Biochemist: Which surface of the target does the binder cover?

Structural biologist: Mostly a face of beta strands, mixing hydrophobic and charged side chains, plus neighbouring loops. The target is a DUF1292 domain-containing protein from the Terrabacteria group, possibly just one domain of it.

Biochemist: The target sequence is: MKKPILTPEDELPELEHKEGCQVIEIDFRDEANEFLIITFVTIFVTLEKSGGDGYNTPNDIRLKKDIHEIEYHCFDFDGNRVIDEGGVIYKELEKIIKWEYEN

The starting binder, a nanobody numbered sequentially along its chain, is: EVQLVESGGGTVQPGGSLRLSCEVSGTGGIILISGWDRQAPGKQRELVATIIGKKYTLYADSVKGRFAISRDKDKNTVYLEMNNLKPEDTAVYYCDVETSVYGSSDIRDSWGQGTQVTVSS

Here is the predicted structure of the unmutated complex.
């Protein structure tokens, strides 16, 4: 297949401002290679207070985000499962997800 | 265990409309593919509409332009809007889902008991 170019099917989800594990679903498509990806990302979220001085809330709360797991399922445009040989799709998927969500 | 609750069937005149709903509940399973099949008396069960993930849809040729499948992004509910219904649409309609089960990588197929749709003058 050609190098994957993954386009989100919808706007990327925003994380809730709360600590703990959050799971988000992101669907992608690749028009040229004719496949879809249903992706579930498990993210550990920590709320960091501003500057680490211990006094700043609520105007200075930041999300610390760590990608824990990326579960993905590939399908062709007819709904048949597609095998990601050599992890080529996963490599591109992981890069996009880390770029968008990890800090 | 996944549970499917179908609703919205009934009897309508030709040209009428119905909206089927399928509420998916139970386990912490993740819905991958969902859709609707139908079976008329004496016929084989046939695929009507499929939605892959949340947005990518597929339709049988016989219903294209008349039926619309969708998912509620906040609820595990699958809808089938049926417009311009014809006598040949008369069948039992079954909701079906393919789920991935948390922690096991297992893929499961589930379907409901069906809801009757009757189109007659």
């Amino acid at each position: 297949m050609k190098k994957p170019i993954l386009t989100p099917e919808d706007e990327l989800p925003e994380l809730e401002h709360k600590e703990g594990c959050q799971v988000i679903e992101i669907d992608f498509r690749d028009e040229a290679n004719e496949f879809l990806i249903i992706t579930f990302v498990t993210i550990f979220v920590t709320l960091e207070k501003s500057g680490g001085d211990g006094y700043n809330t609520p105007n200075d709360i930041r999300l610390k985000k760590d990608i824990h797991e990326i579960e993905y399922h590939c399908f062709d445009f007819d709904g048949n499962r597609v095998i990601d040989e050599g992890g080529v799709i996963y490599k591109e998927l992981e890069k996009i997800i880390k770029w968008e969500y990890e800090n | 265990e996944v549970q499917l609750v179908e609703s919205g069937g009934g009897t309508v005149q030709p040209g009428g409309s119905l909206r089927l709903s399928c509420e998916v509940s139970g386990t912490g399973g993740i819905i991958l593919i969902s859709g609707w099949d139908r079976q008329a008396p004496g016929k084989q069960r046939e695929l009507v509409a499929t939605i892959i993930g949340k947005k990518y849809t597929l339709y049988a040729d016989s219903v294209k332009g008349r039926f619309a499948i969708s998912r509620d992004k906040d609820k595990n509910t699958v809808y089938l809007e049926m417009n311009n219904l014809k006598p040949e649409d008369t069948a039992v309609y079954y909701c079906d889902v393919e789920t991935s089960v948390y922690g096991s990588s297992d893929i499961r197929d589930s379907w409901g008991q069906g809801t009757q749709v009757t189109v007659s003058s």

Structural biologist: All structures and outcomes here are computed, not measured. Each mutant changes the binder's running best, initially this starting design, and is compared with it.

Biochemist: True or false: lysine in place of Gly53 and arginine in place of Tyr56, both in CDR2, would boost affinity.

Structural biologist: False; predicted affinity falls sharply. Gly53 sits close to the target's Glu25, Asp27 and Ile38, while Tyr56 rests against its Arg29, Leu36 and Phe77. The mutant has no reliable modelled placement, so crowding or charge repulsion are only guesses.

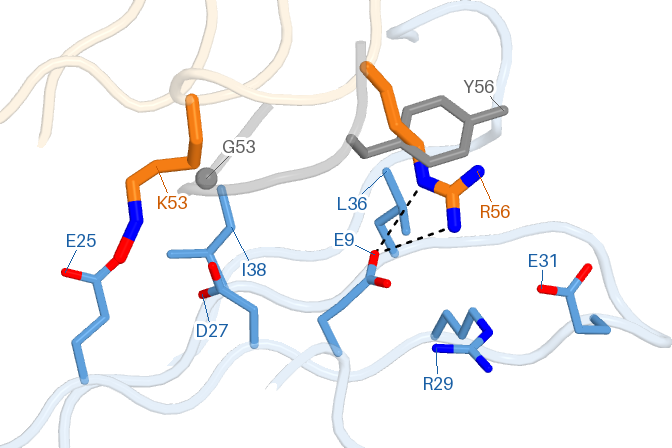
Arg56 and Lys53 near the target's Asp27, Arg29 and Leu36, with old side chains gray, new ones orange and target residues blue. Here and below, any dashes link polar atoms that lie close in one sampled model; the text follows the consensus of the predictions, so the two can differ.

Biochemist: If we introduce lysine in place of Ile52 and histidine in place of Leu58 in CDR2, should we expect improvement?

Structural biologist: No, expect a steep decline. Ile52 lies against the target's Leu36 and Phe75, and Leu58 against its Asp78. Again the binder's position is uncertain, though a charge would plausibly suit that hydrophobic patch poorly.

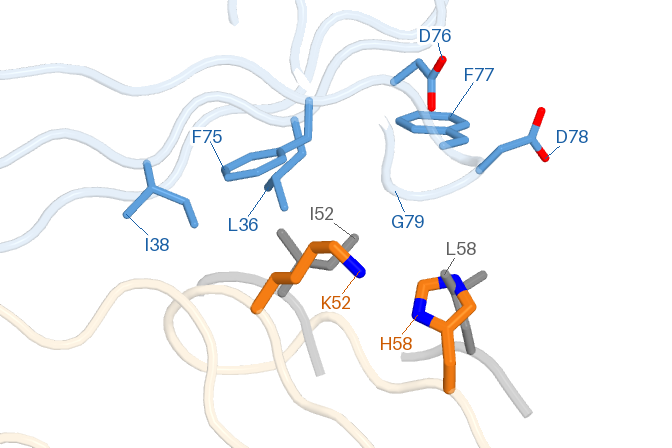
Lys52 and His58 with the target's Leu36, Phe75 and Asp78.

Biochemist: What happens with asparagine in place of Tyr56 and, in CDR3, tyrosine in place of Glu98?

Structural biologist: Binding likely goes down. Asn56 hydrogen-bonds to the target's Glu9 and Arg29 and keeps Leu36, but loses Phe77. Tyr98 trades a salt bridge with the target's Arg81 for contact with Phe75, and the binder's Ile107 also leaves Arg81. Either change could be responsible.

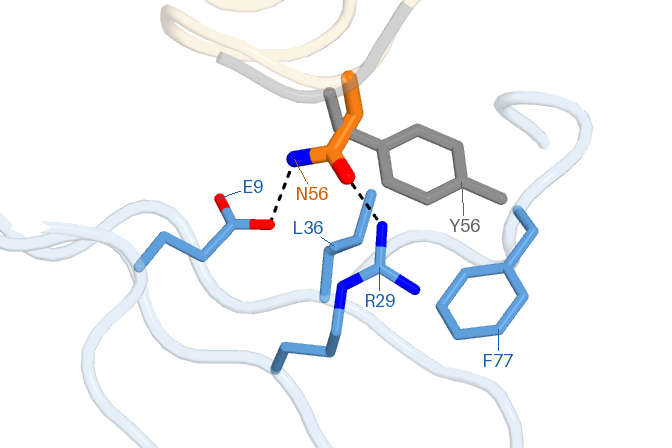
Asn56 among the target's Glu9, Arg29, Leu36 and Phe77.

Biochemist: True or false: phenylalanine in place of Tyr56 and isoleucine in place of Leu58 would raise affinity.

Structural biologist: False; predicted affinity stays level. Both keep their target partners, and the binder's Tyr102 picks up the target's Val23. The ring at position 56 seems to manage without its hydroxyl.

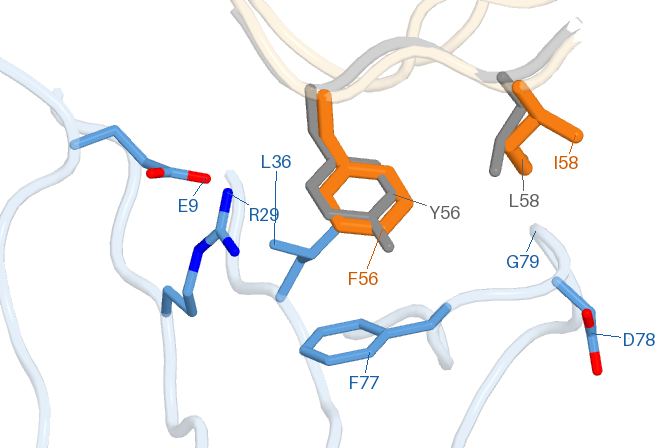
Phe56 and Ile58 beside the target's Arg29, Leu36, Phe77 and Asp78.

Biochemist: Should we expect improvement from arginine in place of Ile30 and leucine in place of Ile33, in CDR1?

Structural biologist: Yes, improvement is expected, and this becomes the running best. Arg30 keeps contact with the target's Phe40 and adds a salt bridge to its Glu71, as suits a long chain with a charged tip. Leu33 still meets the target's Phe75. The binder's Ile52 and Lys54 also gain contacts, so the bridge is a plausible contributor but isn't isolated.

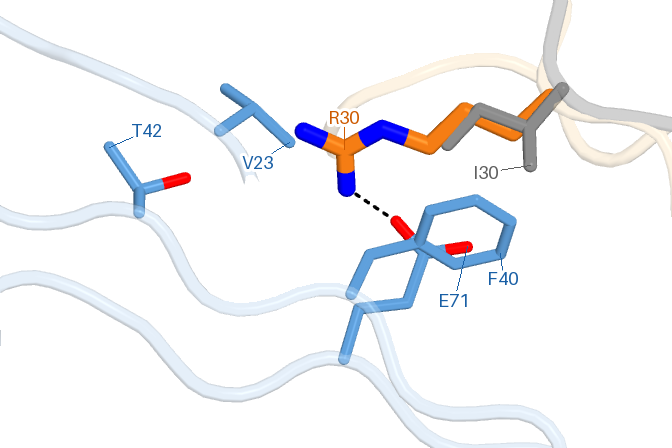
Arg30 near the target's Phe40 and Glu71.

Biochemist: What happens with methionine in place of Arg30 and asparagine in place of Ile52?

Structural biologist: Binding likely drops a long way. Met30 retains the target's Phe40 but cannot form the salt bridge. Asn52 loses the target's Phe75 and only grazes Leu36, Ile38 and Gly79. Both the lost charge and the lost hydrophobic fit may matter.

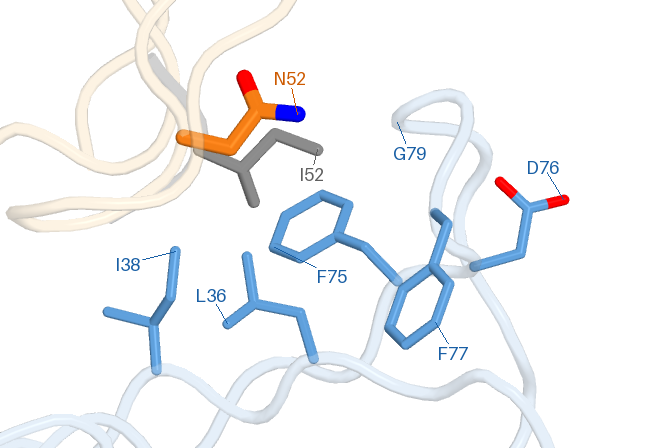
Asn52 with the target's Leu36, Ile38, Phe75 and Gly79.

Biochemist: True or false: arginine in place of Lys55 in CDR2 and leucine in place of Ile107 in CDR3 would strengthen binding.

Structural biologist: False; computed affinity holds steady. Arg55 preserves the salt bridge to the target's Asp10 and adds a hydrogen bond to its Glu9 backbone. Leu107 meets the target's Arg81 as isoleucine does. Similar chemistry apparently does a similar job.

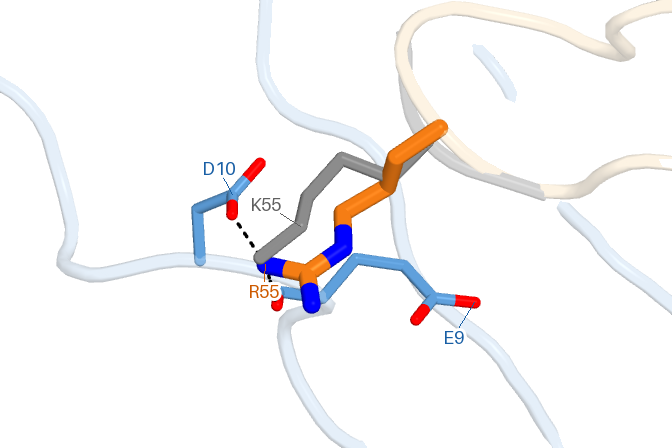
Arg55 beside the target's Glu9 and Asp10.

Biochemist: Would methionine in place of Leu58, with leucine in place of Tyr102 in CDR3, improve the binder?

Structural biologist: No, expect no meaningful change. Met58 stays against the target's Asp78. Leu102 gives up tyrosine's hydrogen bond to the target's Glu69 and finds no lasting partner, suggesting that bond contributes little.

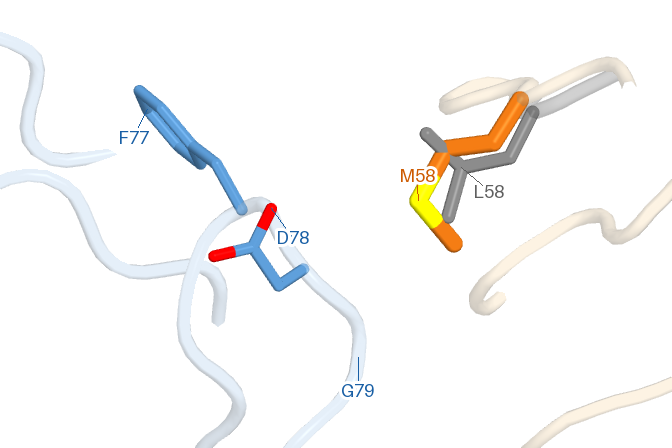
Met58 near the target's Phe77, Asp78 and Gly79.

Biochemist: What about isoleucine in place of Gly53 and, in CDR3, aspartate in place of Ser100?

Structural biologist: Binding likely weakens. Ile53 reaches the target's Asp27, Leu36, Ile37, Ile38 and Phe75, but the binder's Lys54 loses its backbone-mediated hydrogen bonds to Glu25 and Asp27, despite gaining a salt bridge to Glu25. Ser100 hydrogen-bonds to the target's Glu71, whereas Asp100 bonds to its His73 and puts a like charge beside Glu71. Loop displacement or repulsion could outweigh the added contacts.

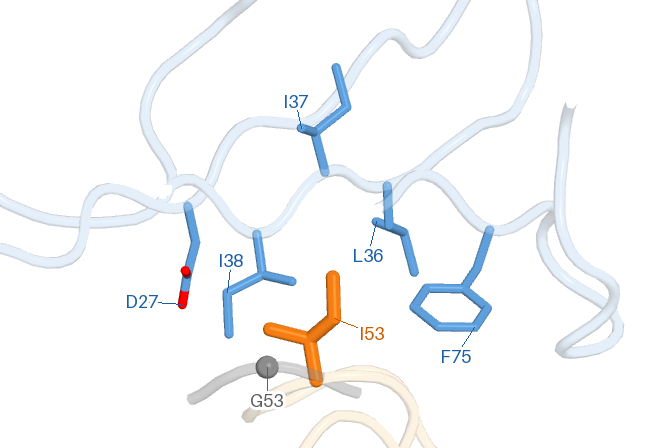
Ile53 among the target's Asp27, Leu36, Ile37, Ile38 and Phe75.

Biochemist: True or false: lysine in place of Arg30 and valine in place of Leu58 would boost affinity.

Structural biologist: False; predicted affinity is about the same. Lys30 keeps both the target's Phe40 and the bridge to its Glu71, and Val58 still meets its Asp78. The binder's own Arg71, in the framework, loses a bridge to the target's Glu25 without evident cost.

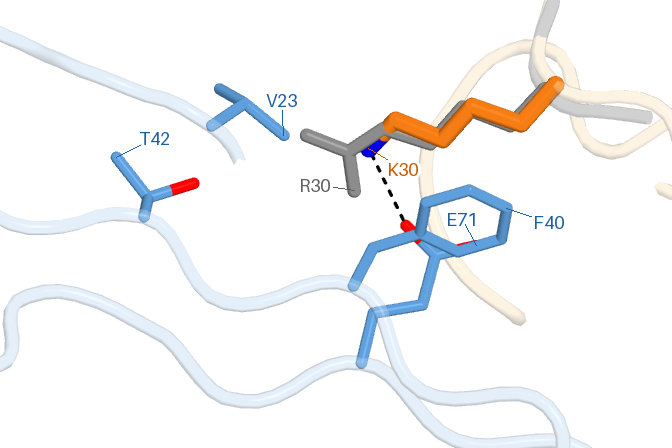
Lys30 near the target's Phe40 and Glu71.

Biochemist: If we introduce threonine in place of Ile52 and phenylalanine in place of Tyr102, should the binder improve?

Structural biologist: No, expect a large decline. Thr52 still touches the target's Leu36 and Phe75 but loses Gly79, while Phe102 cannot hydrogen-bond to its Glu69. Since the Leu102 mutant tolerates losing that bond, I suspect the smaller, more polar threonine.

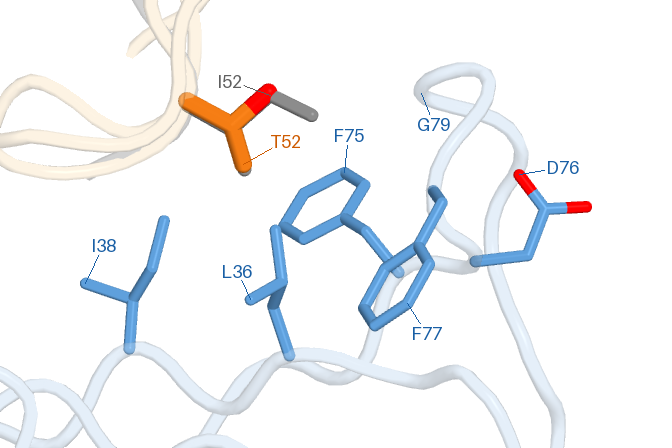
Thr52 with the target's Leu36, Phe75 and Gly79.

Biochemist: What happens with lysine in place of Gly53 and leucine in place of Ile107?

Structural biologist: Binding likely falls steeply. Lys53 forms salt bridges with the target's Glu25 and Asp27 and contacts Ile38, yet the binder's Lys54 loses its hydrogen bonds to those two acidic residues. Leu107 keeps the target's Arg81 and appears harmless in the earlier pairing, which points to position 53.

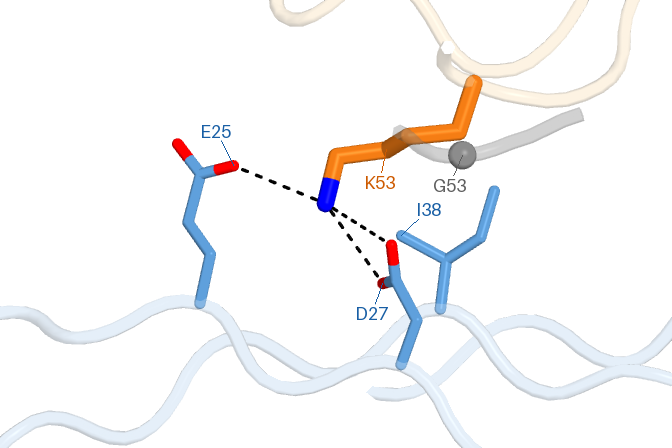
Lys53 beside the target's Glu25, Asp27 and Ile38.

Biochemist: True or false: lysine in place of Arg30 and asparagine in place of Gly53 would raise affinity.

Structural biologist: False; modelled affinity drops greatly. Lys30 keeps the target's Phe40 but here lacks the salt bridge. Asn53 hydrogen-bonds to the target's Asp27 and touches Ile38, and the binder's Lys54 again loses its hydrogen bonds. Hydrophobic, charged and polar replacements share that loss, so glycine's small size or flexibility probably lets the loop seat properly.

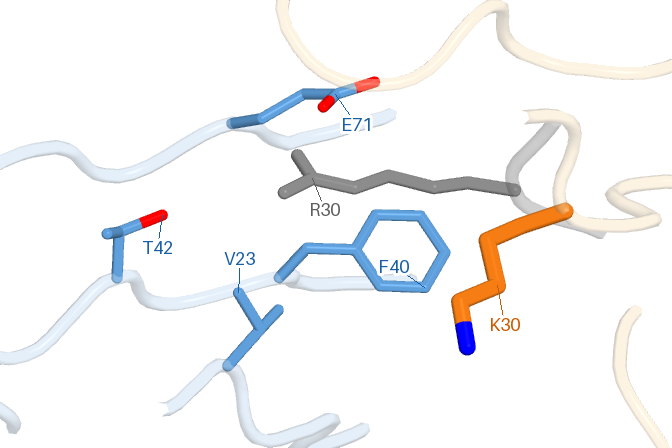
Lys30 with the target's Val23, Phe40, Thr42 and Glu71.

Biochemist: Should we expect improvement from arginine in place of Lys55 and isoleucine in place of Tyr102?

Structural biologist: No, expect much the same. Arg55 again bridges to the target's Asp10 and reaches Glu9. Ile102 lets go of the target's Glu69, another sign that this contact is dispensable.

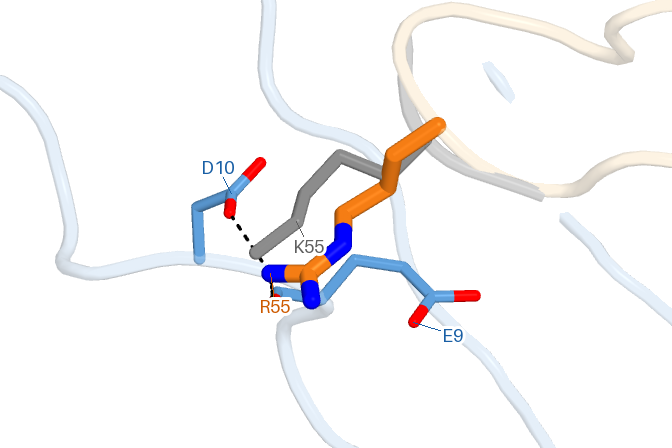
Arg55 near the target's Glu9 and Asp10.

Biochemist: What happens with leucine in place of Lys54 in CDR2 and glycine in place of Ser104 in CDR3?

Structural biologist: Binding likely goes up, and both changes join the running best. Leu54 loses lysine's hydrogen bond to the target's Glu25 backbone, but still lies against Glu25 and Asp27 and keeps its own backbone bond to Asp27. Ser104 has no stable partner, and Gly104 merely brushes the target's Glu71 and His73. The binder's Tyr102 loses its hydrogen bond and Ile107 its contact, so the contacts don't explain the gain.

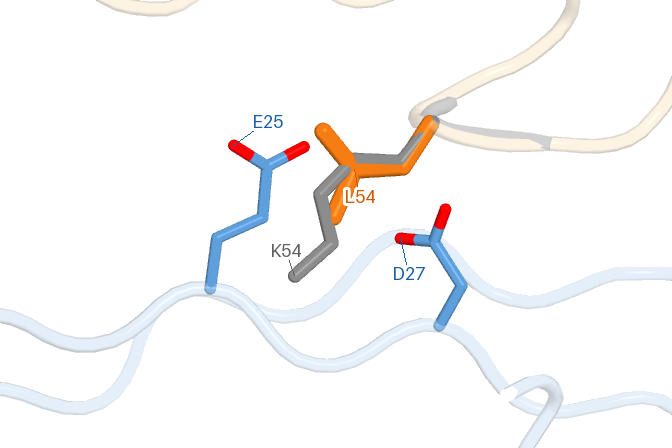
Leu54 beside the target's Glu25 and Asp27.

Biochemist: True or false: phenylalanine in place of Tyr56 and glycine in place of Ser100 would strengthen binding.

Structural biologist: False; predicted affinity goes down. Phe56 keeps all of tyrosine's partners, while Gly100 loses the hydrogen bond to the target's Glu71. Phe56 seems tolerated in an earlier design, making the missing serine hydroxyl the likelier cause.

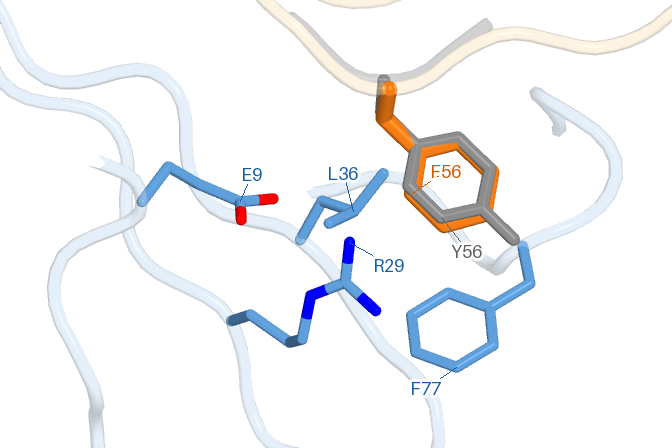
Phe56 among the target's Arg29, Leu36 and Phe77.

Biochemist: Would glutamine in place of Arg30, with serine in place of Gly103 in CDR3, improve the binder?

Structural biologist: No, expect a decline. Gln30 retains the target's Phe40 but has no charge to pair with its Glu71. Ser103 loses glycine's faint contact with the target's Glu69 and Glu71. This fits a useful salt bridge at position 30, though serine may contribute.

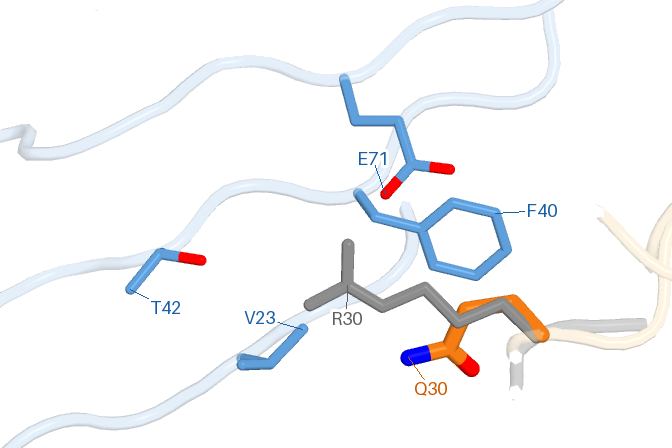
Gln30 near the target's Phe40 and Glu71.

Biochemist: What happens with methionine in place of Tyr56 and lysine in place of Ser100?

Structural biologist: Binding likely suffers badly. Met56 keeps the target's Leu36 and Phe77 but loses Arg29. Lys100 replaces serine's hydrogen bond with a salt bridge to the target's Glu71 and touches its His73. The missing ring or lysine's bulk could be at fault, and the new bridge doesn't compensate.

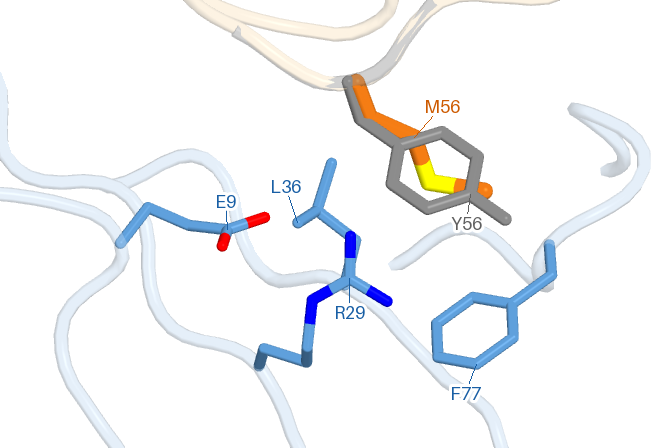
Met56 with the target's Arg29, Leu36 and Phe77.

Biochemist: Which design comes out best overall?

Structural biologist: The one carrying Arg30, Leu33, Leu54 and Gly104. It is predicted to bind far better than the start, with a confidently modelled interface.

Its sequence is: EVQLVESGGGTVQPGGSLRLSCEVSGTGGRILLSGWDRQAPGKQRELVATIIGLKYTLYADSVKGRFAISRDKDKNTVYLEMNNLKPEDTAVYYCDVETSVYGGSDIRDSWGQGTQVTVSS

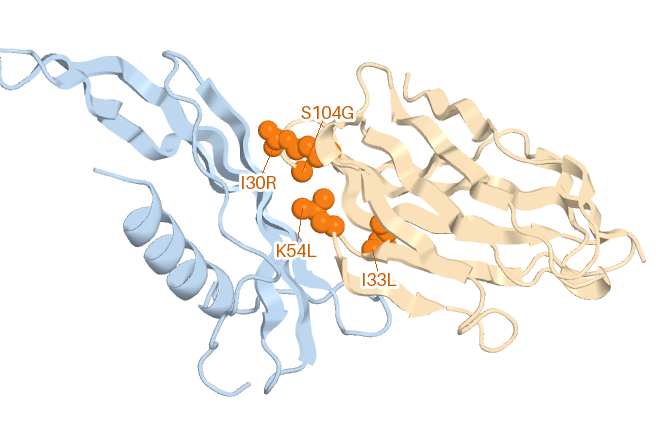
The whole final complex, with the target pale blue, the binder pale orange and side chains that differ from the start as orange spheres.

Biochemist: So what does this target want from a binder?

Structural biologist: The predictions favor hydrophobic cover for its Leu36, Ile38, Phe40 and Phe75, supplied by the binder's Leu32, Leu33 and Ile52. They also favor an aromatic ring at binder position 56, against the target's Arg29, Leu36 and Phe77, and glycine at 53, beside the backbone hydrogen bond from 54 to the target's Asp27.

Around that core, they favor long positive side chains at binder positions 30 and 55, facing the target's Glu71 and Asp10, with Ser100 bonding to Glu71 and Glu98 paired with the target's Arg81. Leu54 and Gly104 are favored as a pair, while positions 58, 102 and 107 seem to accept conservative or hydrophobic substitutes.

With changes always paired, individual blame remains an inference, but the predictions argue against polar residues at 52, any enlargement at 53, losing the ring at 56 or the charge at 30, and replacing Ser100. A new salt bridge is not worth having if it unseats the loop next to it.